Interface edits in an antibody Fv designed against TsaE

The target was the tRNA threonylcarbamoyladenosine biosynthesis protein TsaE from a Chloroflexota bacterium, or possibly one domain of it.

Target sequence: MRLGALLKPGMVIGLIGDLGAGKTTFVQGIAAGWGALDPVTSPTFILLNVYRRPDGQNLYHLDAYRLQSPNEAWDLDLPTAWDSGPLVVEWADRIADVLPPDRLDIHLTWLDDWKRHLLFEARGPESLRLLRRFHKSTVGT

Starting Fv: VH: QVQLQQSGDDLVKPGASVKLSCKASGYTFTNYFIDWIKQRPGQGLEWIGRISPDVGVTYYNEIFKGKATLTVDISSSTAYIQLSSLSSEDSAVYFCARTDPILSFADYWGQGTSVTVSS VL: DIQMTQSPASLSASVGETVTITCRTSGDAGVNLAWYQQKQGKSPQLLVYNVEYLADGVPSRFSGSGSVTQYTLKISSLQPEDFGNYYCQHNSPFTNTFGGGTKVEIK

Structure prediction before any mutation:
């Protein structure tokens, strides 16, 4: 939730982890913290989901597991999406070449029970600023 | 203040195992990772691995898989490294370090434990 | 894994001089690069994290810079307490790699 509240247009979050690692549940938390009106679901036949906020801004959600090639990712025109609102990508490692080099990658590992282990990788200056703001919000509480 | 107090130096025989400890104080043990670093005499630093005390998840440098085993005891705020099948190449100083779980830098280091493997 | 190459391996300098240590990486290290100081017989101490940010208590004569595959630690106006070994580190979430080190000695 705290991370979602910090998201702005131009920011891309990649989620990386095995099936069942909780990536979609993590997107639900991001969307809630960002203020989404729409319920989060796994993308099915539409590869890019759009969630709205009362002020008219959008959060974009892509599940790259369903892509058969990087060319399908290129066809989605992701730069137009992330220029207008934050983008969260599940299975981001599958399409890393089409994502901006400056993004925040979050690695999720499923544990033996109901716990998840998170690793954070800021890949550039803007994502580092986001991660440092997130870090400050967690240390201060 | 944050402190990582490591166990005393050991002299061990080839083929044996040793278990080193790193006792943390001055912070919430489960909020930070513990990294282990090896330094042979006159040599640079080698990262061995990392453990998250909160959930027990470990990450190893590939060359230390099978050599090193990282564990924690949350109730005593202590991290451990076990080194198996010791040889002369394992003679080194072993450091533990507290690593920020979000930004991944090691801000506090233990004093180091010297392990000497001699026949 | 990203390989780290530090240069020079050693240098001699006088108090008051400015020195520069370079760390080259085999791949894009991005913002995930740190610098540590180790005095002989002591534990390493964090100097710089995320390329350019000084750790708490580190004097402003230390500065870090760089991007992609080339990173630099600069020590302006060298002080007697600055002599020792310096290591760069790529601190990926899964793996960490240290450079080979640079020894800074008094001339």
């Amino acid at each position: 939730m705290r991370l979602g509240a910090l998201l702005k247009p131009g920011m891309v979050i990649g989620l990386i982890g095995d099936l069942g690692a909780g990536k979609t549940t993590f997107v639900q938390g991001i969307a809630a913290g960002w203020g989404a009106l729409d319920p989060v679901t796994s993308p099915t036949f539409i590869l890019l989901n759009v969630y709205r906020r009362p002020d008219g801004q959008n959060l974009y959600h892509l599940d790259a597991y369903r892509l058969q090639s990087p060319n399908e990712a290129w066809d989605l025109d992701l730069p137009t999406a992330w220029d207008s609102g934050p983008l969260v990508v599940e299975w981001a490692d599958r399409i890393a070449d089409v994502l901006p080099p400056d993004r925040l990658d979050i690695h999720l590992t499923w544990l033996d029970d109901w716990k998840r282990h998170l690793l954070f990788e800021a890949r550039g200056p803007e994502s580092l600023r986001l991660l440092r703001r997130f870090h400050k919000s967690t240390v201060g509480t | 203040q944050v402190q990582l107090q490591q166990s005393g130096d050991d002299l061990v025989k080839p083929g044996a195992s040793v278990k080193l400890s790193c006792k943390a104080s001055g912070y919430t043990f489960t909020n930070y990772f513990i990294d282990w670093i090896k330094q042979r005499p006159g040599q640079g630093l080698e990262w061995i691995g990392r453990i998250s005390p909160d959930v027990g998840v470990t990450y190893y440098n590939e060359i230390f898989k099978g050599k090193a085993t990282l564990t924690v005891d949350i109730s005593s705020s202590t991290a451990y490294i076990q080194l198996s099948s010791l040889s002369s190449e394992d003679s080194a100083v072993y450091f533990c370090a507290r690593t920020d779980p979000i930004l991944s830098f090691a801000d506090y280091w233990g004093q180091g434990t010297s392990v000497t493997v001699s026949s | 894994d990203i390989q780290m190459t530090q240069s020079p391996a050693s240098l001699s300098a006088s108090v008051g001089e400015t020195v520069t240590i370079t760390c080259r990486t085999s791949g894009d290290a991005g913002v995930n690069l740190a610098w540590y100081q180790q005095k002989q017989g002591k534990s390493p101490q964090l100097l710089v994290y995320n390329v350019e940010y000084l750790a708490d208590g580190v004097p402003s004569r230390f500065s870090g810079s760089g991007s992609v595959t080339q990173y630099t630690l600069k020590i302006s106006s060298l002080q007697p307490e600055d002599f020792g070994n310096y290591y760069c580190q790529h601190n990926s979430p899964f793996t960490n790699t240290f450079g080979g080190g640079t020894k800074v000695e008094i001339k």

The site combined strand residues (H107, L111, R116, H117 and L119 to A122), the loop residue G124, and a helical face running from P125 to T138. Numbering is sequential along each chain rather than by an antibody scheme. Binder residues are labelled heavy or light, and the rest belong to the target. However plausible, all structures and binding effects were computed, and none was measured. Each mutant was built on the incumbent, the best design up to that point.

1. The edits were heavy V57R + light Y53G. Heavy V57, in CDR-H2, lay against L111 and H117, and light Y53, in CDR-L2, against R132. The predicted outcome was a large decline in binding, and the starting design remained the incumbent. No reliable binding mode emerged. A long cation may have suited the L111 patch poorly, and glycine left no side chain to support R132.

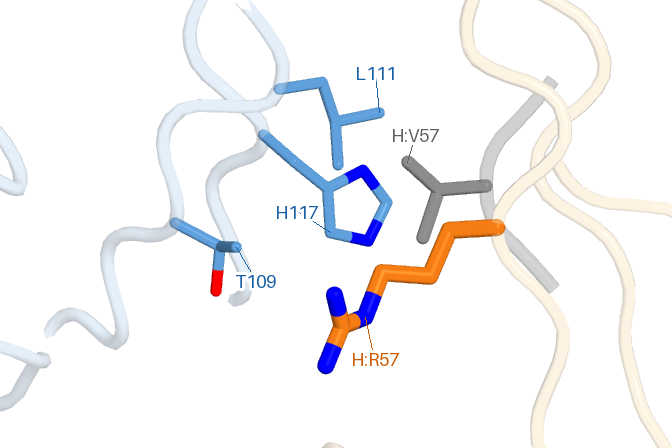
Heavy V57R near T109, L111 and H117, with the old side chain in gray, the new one in orange and target residues in blue. Only one of the repeated predictions is pictured each time, with dashes for its possible hydrogen bonds; the description keeps to bonds found in a majority of the models.

2. In heavy D100L + heavy I102T + light F94N, the aspartate in CDR-H3 had hydrogen-bonded to H135, the isoleucine had contacted F120, L131, F134 and H135, and the phenylalanine in CDR-L3 had covered H107 and L119. With these edits introduced, predicted affinity fell sharply. The complex could not be modelled with confidence. Losing a hydrogen-bonding group and nonpolar surface together was a plausible cause.

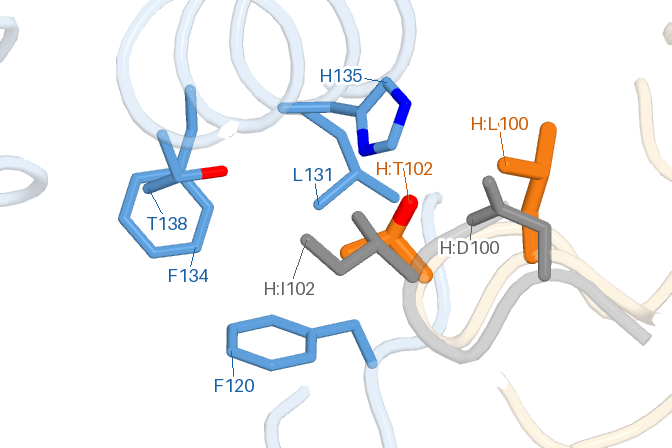
Heavy I102T and heavy D100L with F120, L131, F134, H135 and T138.

3. Heavy D100F + heavy L103Q replaced the partner of H135 and a leucine resting on L131, R132 and H135. This mutant was predicted to bind far less tightly than the incumbent. Its placement was uncertain, but phenylalanine could not reproduce the aspartate's hydrogen bond, and glutamine probably matched L131 less well than leucine.

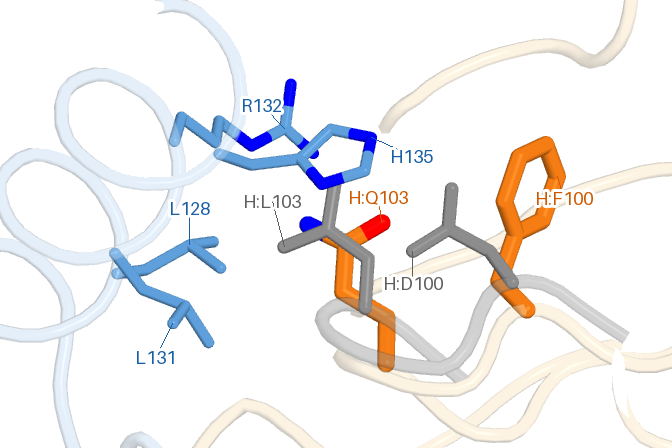
Heavy L103Q and heavy D100F beside L128, L131, R132 and H135.

4. The next edits were heavy S52N + heavy V57R + light Y53I. Heavy S52 only grazed H117, heavy V57 met L111 and H117, and light Y53 met R132. The computed outcome was a steep decline, with no dependable structure. As in mutant 1, arginine at heavy 57 coincided with loss of the light 53 ring, so their effects could not be separated.

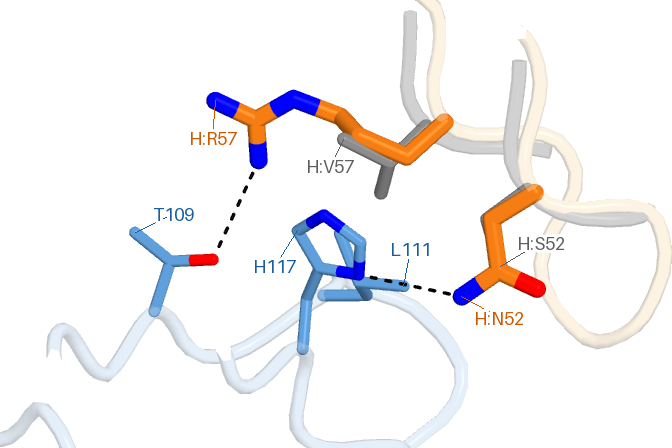
Heavy V57R and heavy S52N near T109, L111 and H117.

5. Heavy V55N + light G30R altered a CDR-H2 valine touching L111 and H117 and a CDR-L1 glycine with no stable contact. Predicted affinity held about steady, and the incumbent was retained. Heavy N55 stayed against L111 and hydrogen-bonded to H117. Light R30 formed a salt bridge with E121 but pressed against the like-charged R123. Light V31 lost P125, and light N32 lost its hydrogen bond to the A122 backbone. Gains and losses apparently cancelled.

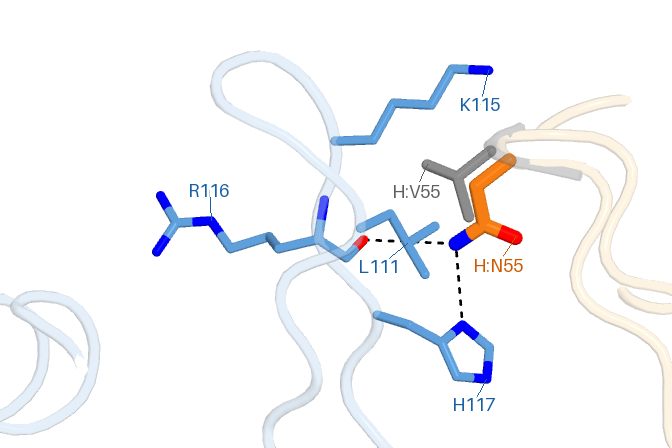
Heavy V55N with L111, K115, R116 and H117.

6. Heavy D100G + light P93I removed the side chain bonded to H135 and a CDR-L3 proline lying on L119 and E121. The mutant was expected to bind much more weakly than the incumbent. No trustworthy complex was obtained. Besides forfeiting the hydrogen bond, the edits may have loosened both loops by adding a glycine and removing a proline.

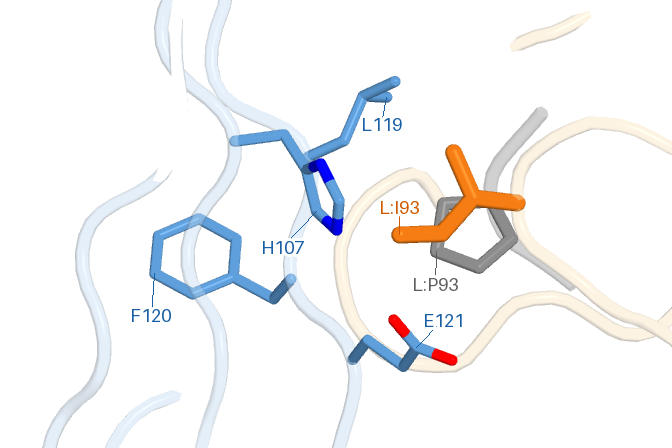
Light P93I beside H107, L119, F120 and E121.

7. The edits were heavy D54Y + heavy I102L + light N32Q. Heavy D54 had no persistent contact, heavy I102 sat among F120, L131, F134 and H135, and light N32 bonded to the A122 backbone. The predicted outcome was a decline. Heavy L102 kept the same partners, and heavy Y54 merely brushed K115. Light Q32 only skimmed E121 and A122, suggesting that the longer amide was badly placed for the backbone bond.

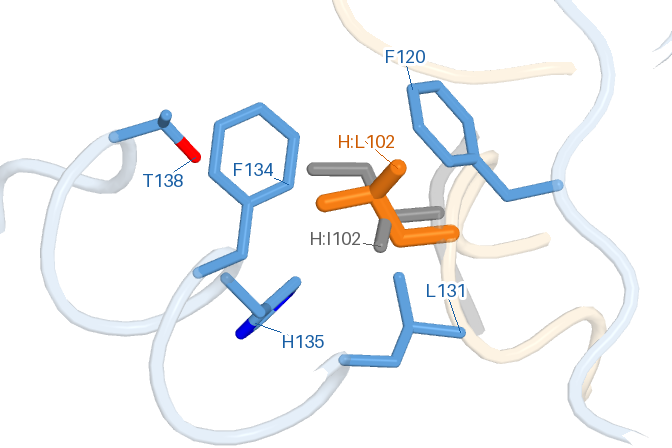
Heavy I102L among F120, L131, F134, H135 and T138.

8. Heavy D100Q + heavy L103F + light N50M changed residues that contacted H135, the L131/R132/H135 patch and L128, respectively. Computed affinity dropped steeply, and the binding mode was unresolved. Even a polar replacement at heavy 100 did not preserve the complex in this combination, although the bulkier phenylalanine or the methionine could also have disturbed the fit against the helix.

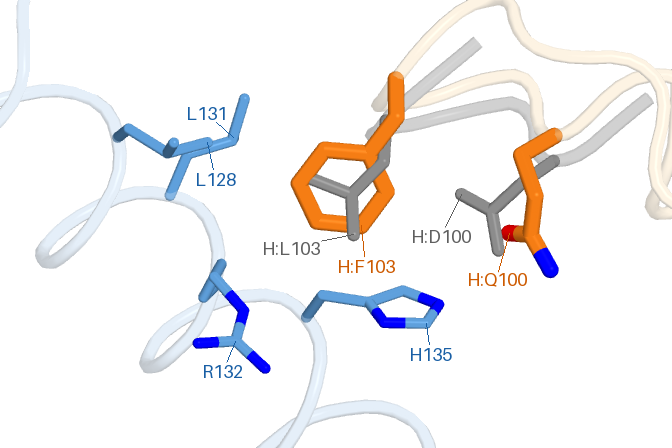
Heavy L103F and heavy D100Q with L128, L131, R132 and H135.

9. Heavy I102D + light N32R put charges in place of the isoleucine among F120, L131, F134 and H135 and the asparagine bonded to A122. This mutant was predicted to bind less tightly than the incumbent. Heavy D102 retained only L131, and light R32 made just glancing contact with F120 to A122. Heavy V57 and heavy Y59 no longer packed against H117, nor heavy L103 against H135. A carboxylate in a largely nonpolar pocket and the missing backbone bond probably both contributed.

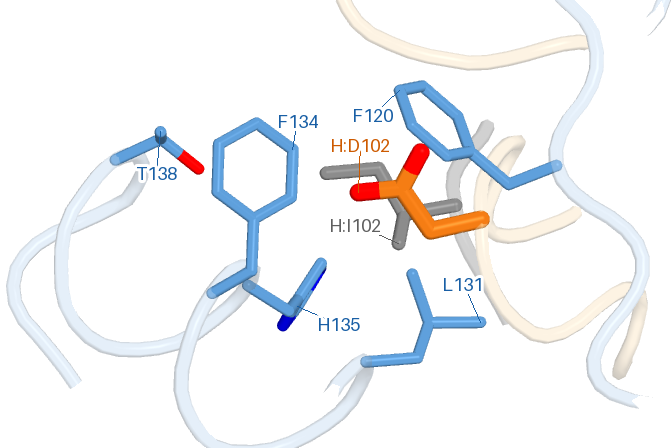
Heavy I102D with F120, L131, F134, H135 and T138.

10. The edits were heavy D54W + light Y53E, at an aspartate without a regular partner and the tyrosine against R132. The modelled outcome was a large decline, with no credible placement on the target. Glutamate might have been expected to pair with R132, but either it could not replace the ring's broad surface or the tryptophan interfered.

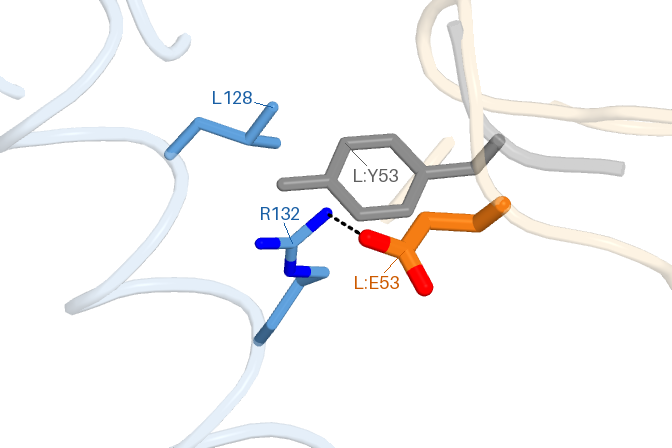
Light Y53E near L128 and R132.

11. In heavy V55H + heavy S104I + light N32Y, the valine had touched L111 and H117, the CDR-H3 serine had made no lasting contact, and the asparagine had bonded to A122. With these edits introduced, predicted affinity rose, and the mutant became the incumbent. Heavy H55 lay against L111 and K115, while heavy I104 had no consistent target partner. Light Y32 kept the A122 backbone bond and added packing against E121, although light V31 lost P125. The rings may have supplied useful surface, but no edit was tested alone.

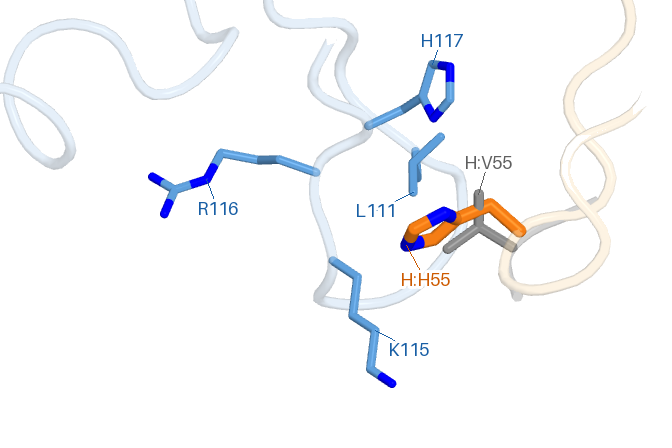
Heavy V55H beside L111, K115, R116 and H117.

12. Light Y32R + light Y53L replaced the tyrosine engaging E121 and A122 and the one against R132. The mutant was predicted to bind far less tightly than the new incumbent, and its orientation was undetermined. Arginine at light 32 had earlier missed the backbone bond, and leucine was probably a poor substitute for a flat ring beside R132.

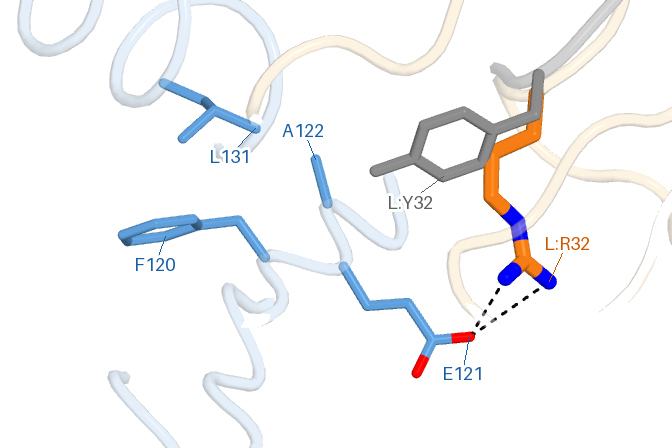
Light Y32R with F120, E121, A122 and L131.

13. The edits were heavy D54E + heavy Y59R, both in CDR-H2. The aspartate now grazed K115, while the tyrosine hydrogen-bonded to H117 and rested on L119. The predicted outcome was an improvement, and both edits were carried forward. Heavy E54 had no stable contact and heavy R59 only brushed L119, though light F94 gained contact with E121. These contacts did not readily explain the gain.

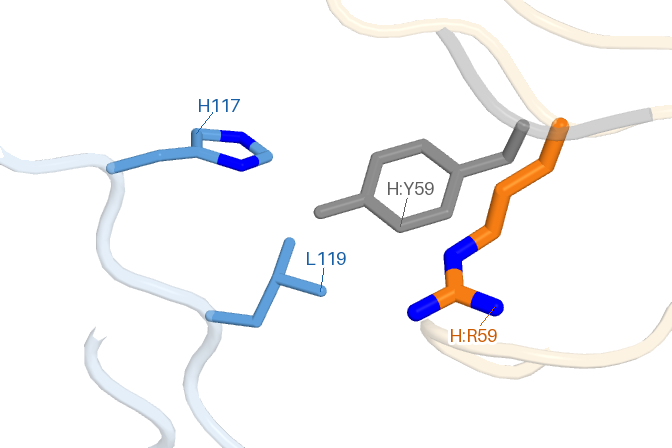
Heavy Y59R near H117 and L119.

14. Light Y32H + light P93I changed the tyrosine at E121 and A122 and the proline on L119 and E121. Predicted affinity fell, and the incumbent stood. Light H32 kept the backbone bond but lost E121, and light I93 contacted H107 and L119. Light V31 regained P125, whereas light F94 lost L119 and E121. The backbone bond therefore seemed insufficient by itself, and isoleucine may have displaced the neighbouring phenylalanine.

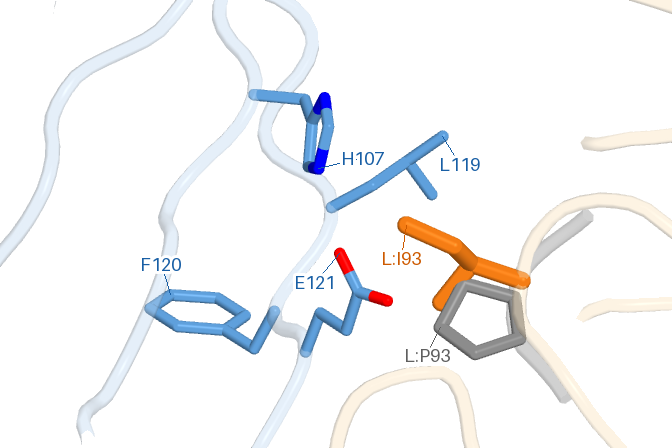
Light P93I with H107, L119, F120 and E121.

15. Heavy F33L + heavy R59H + heavy L103K replaced a CDR-H1 ring on L119, an arginine grazing L119, and the leucine on L131, R132 and H135. This mutant was expected to bind much less tightly than the incumbent. No convincing complex resulted. Lysine may have been repelled by R132, and the smaller leucine may have covered L119 less well.

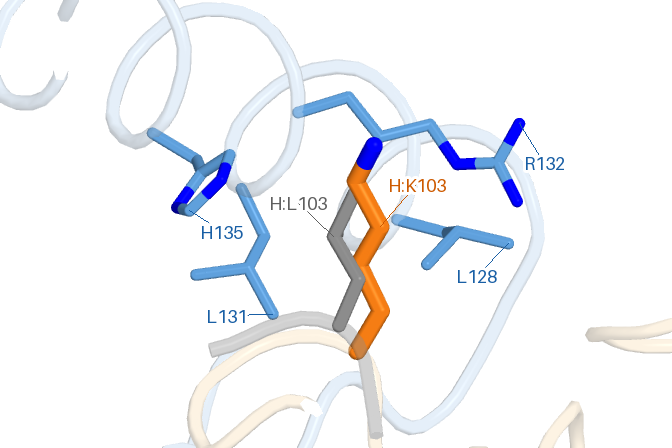
Heavy L103K beside L128, L131, R132 and H135.

The best design was mutant 13, carrying heavy D54E + V55H + Y59R + S104I and light N32Y. It was predicted to bind far better than the start, with moderate confidence in the interface. In its final model, heavy H55 contacted L111 and H117 and hydrogen-bonded to the R116 backbone, and the framework residue light Y49 hydrogen-bonded to R132.

Final Fv: VH: QVQLQQSGDDLVKPGASVKLSCKASGYTFTNYFIDWIKQRPGQGLEWIGRISPEHGVTRYNEIFKGKATLTVDISSSTAYIQLSSLSSEDSAVYFCARTDPILIFADYWGQGTSVTVSS VL: DIQMTQSPASLSASVGETVTITCRTSGDAGVYLAWYQQKQGKSPQLLVYNVEYLADGVPSRFSGSGSVTQYTLKISSLQPEDFGNYYCQHNSPFTNTFGGGTKVEIK

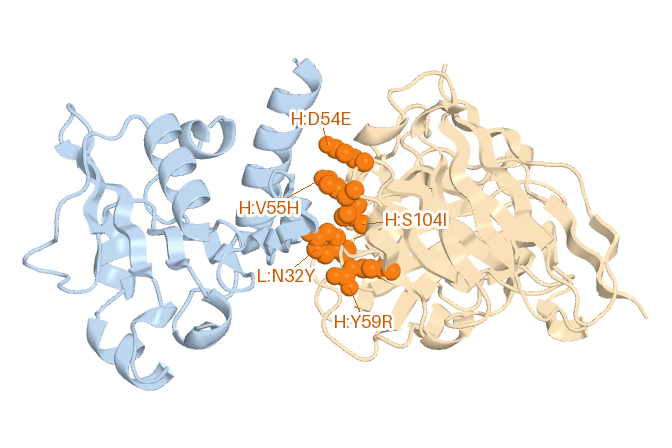
The final complex, with the target in pale blue, the binder in pale orange and side chains differing from the start as orange spheres.

Because edits always came in groups, preferences at single positions remained inferences. On the helix, the predictions favored aspartate at heavy 100 for H135, aliphatic side chains at heavy 102 and 103 around L131, and tyrosine at light 53 against R132, with light V31 and light N50 covering L128. On the strands, they favored a tyrosine at light 32 that both bonded to the A122 backbone and packed against E121, with heavy F33, light P93 and light F94 over L119. Near L111 and H117, they favored histidine at heavy 55 and valine at heavy 57, while the heavy Y59 hydrogen bond appeared dispensable. They argued against replacing heavy D100 or light Y53, placing polar or charged groups at heavy 102 or 103, enlarging heavy 103 or light 93, and using arginine at heavy 57 or light 32.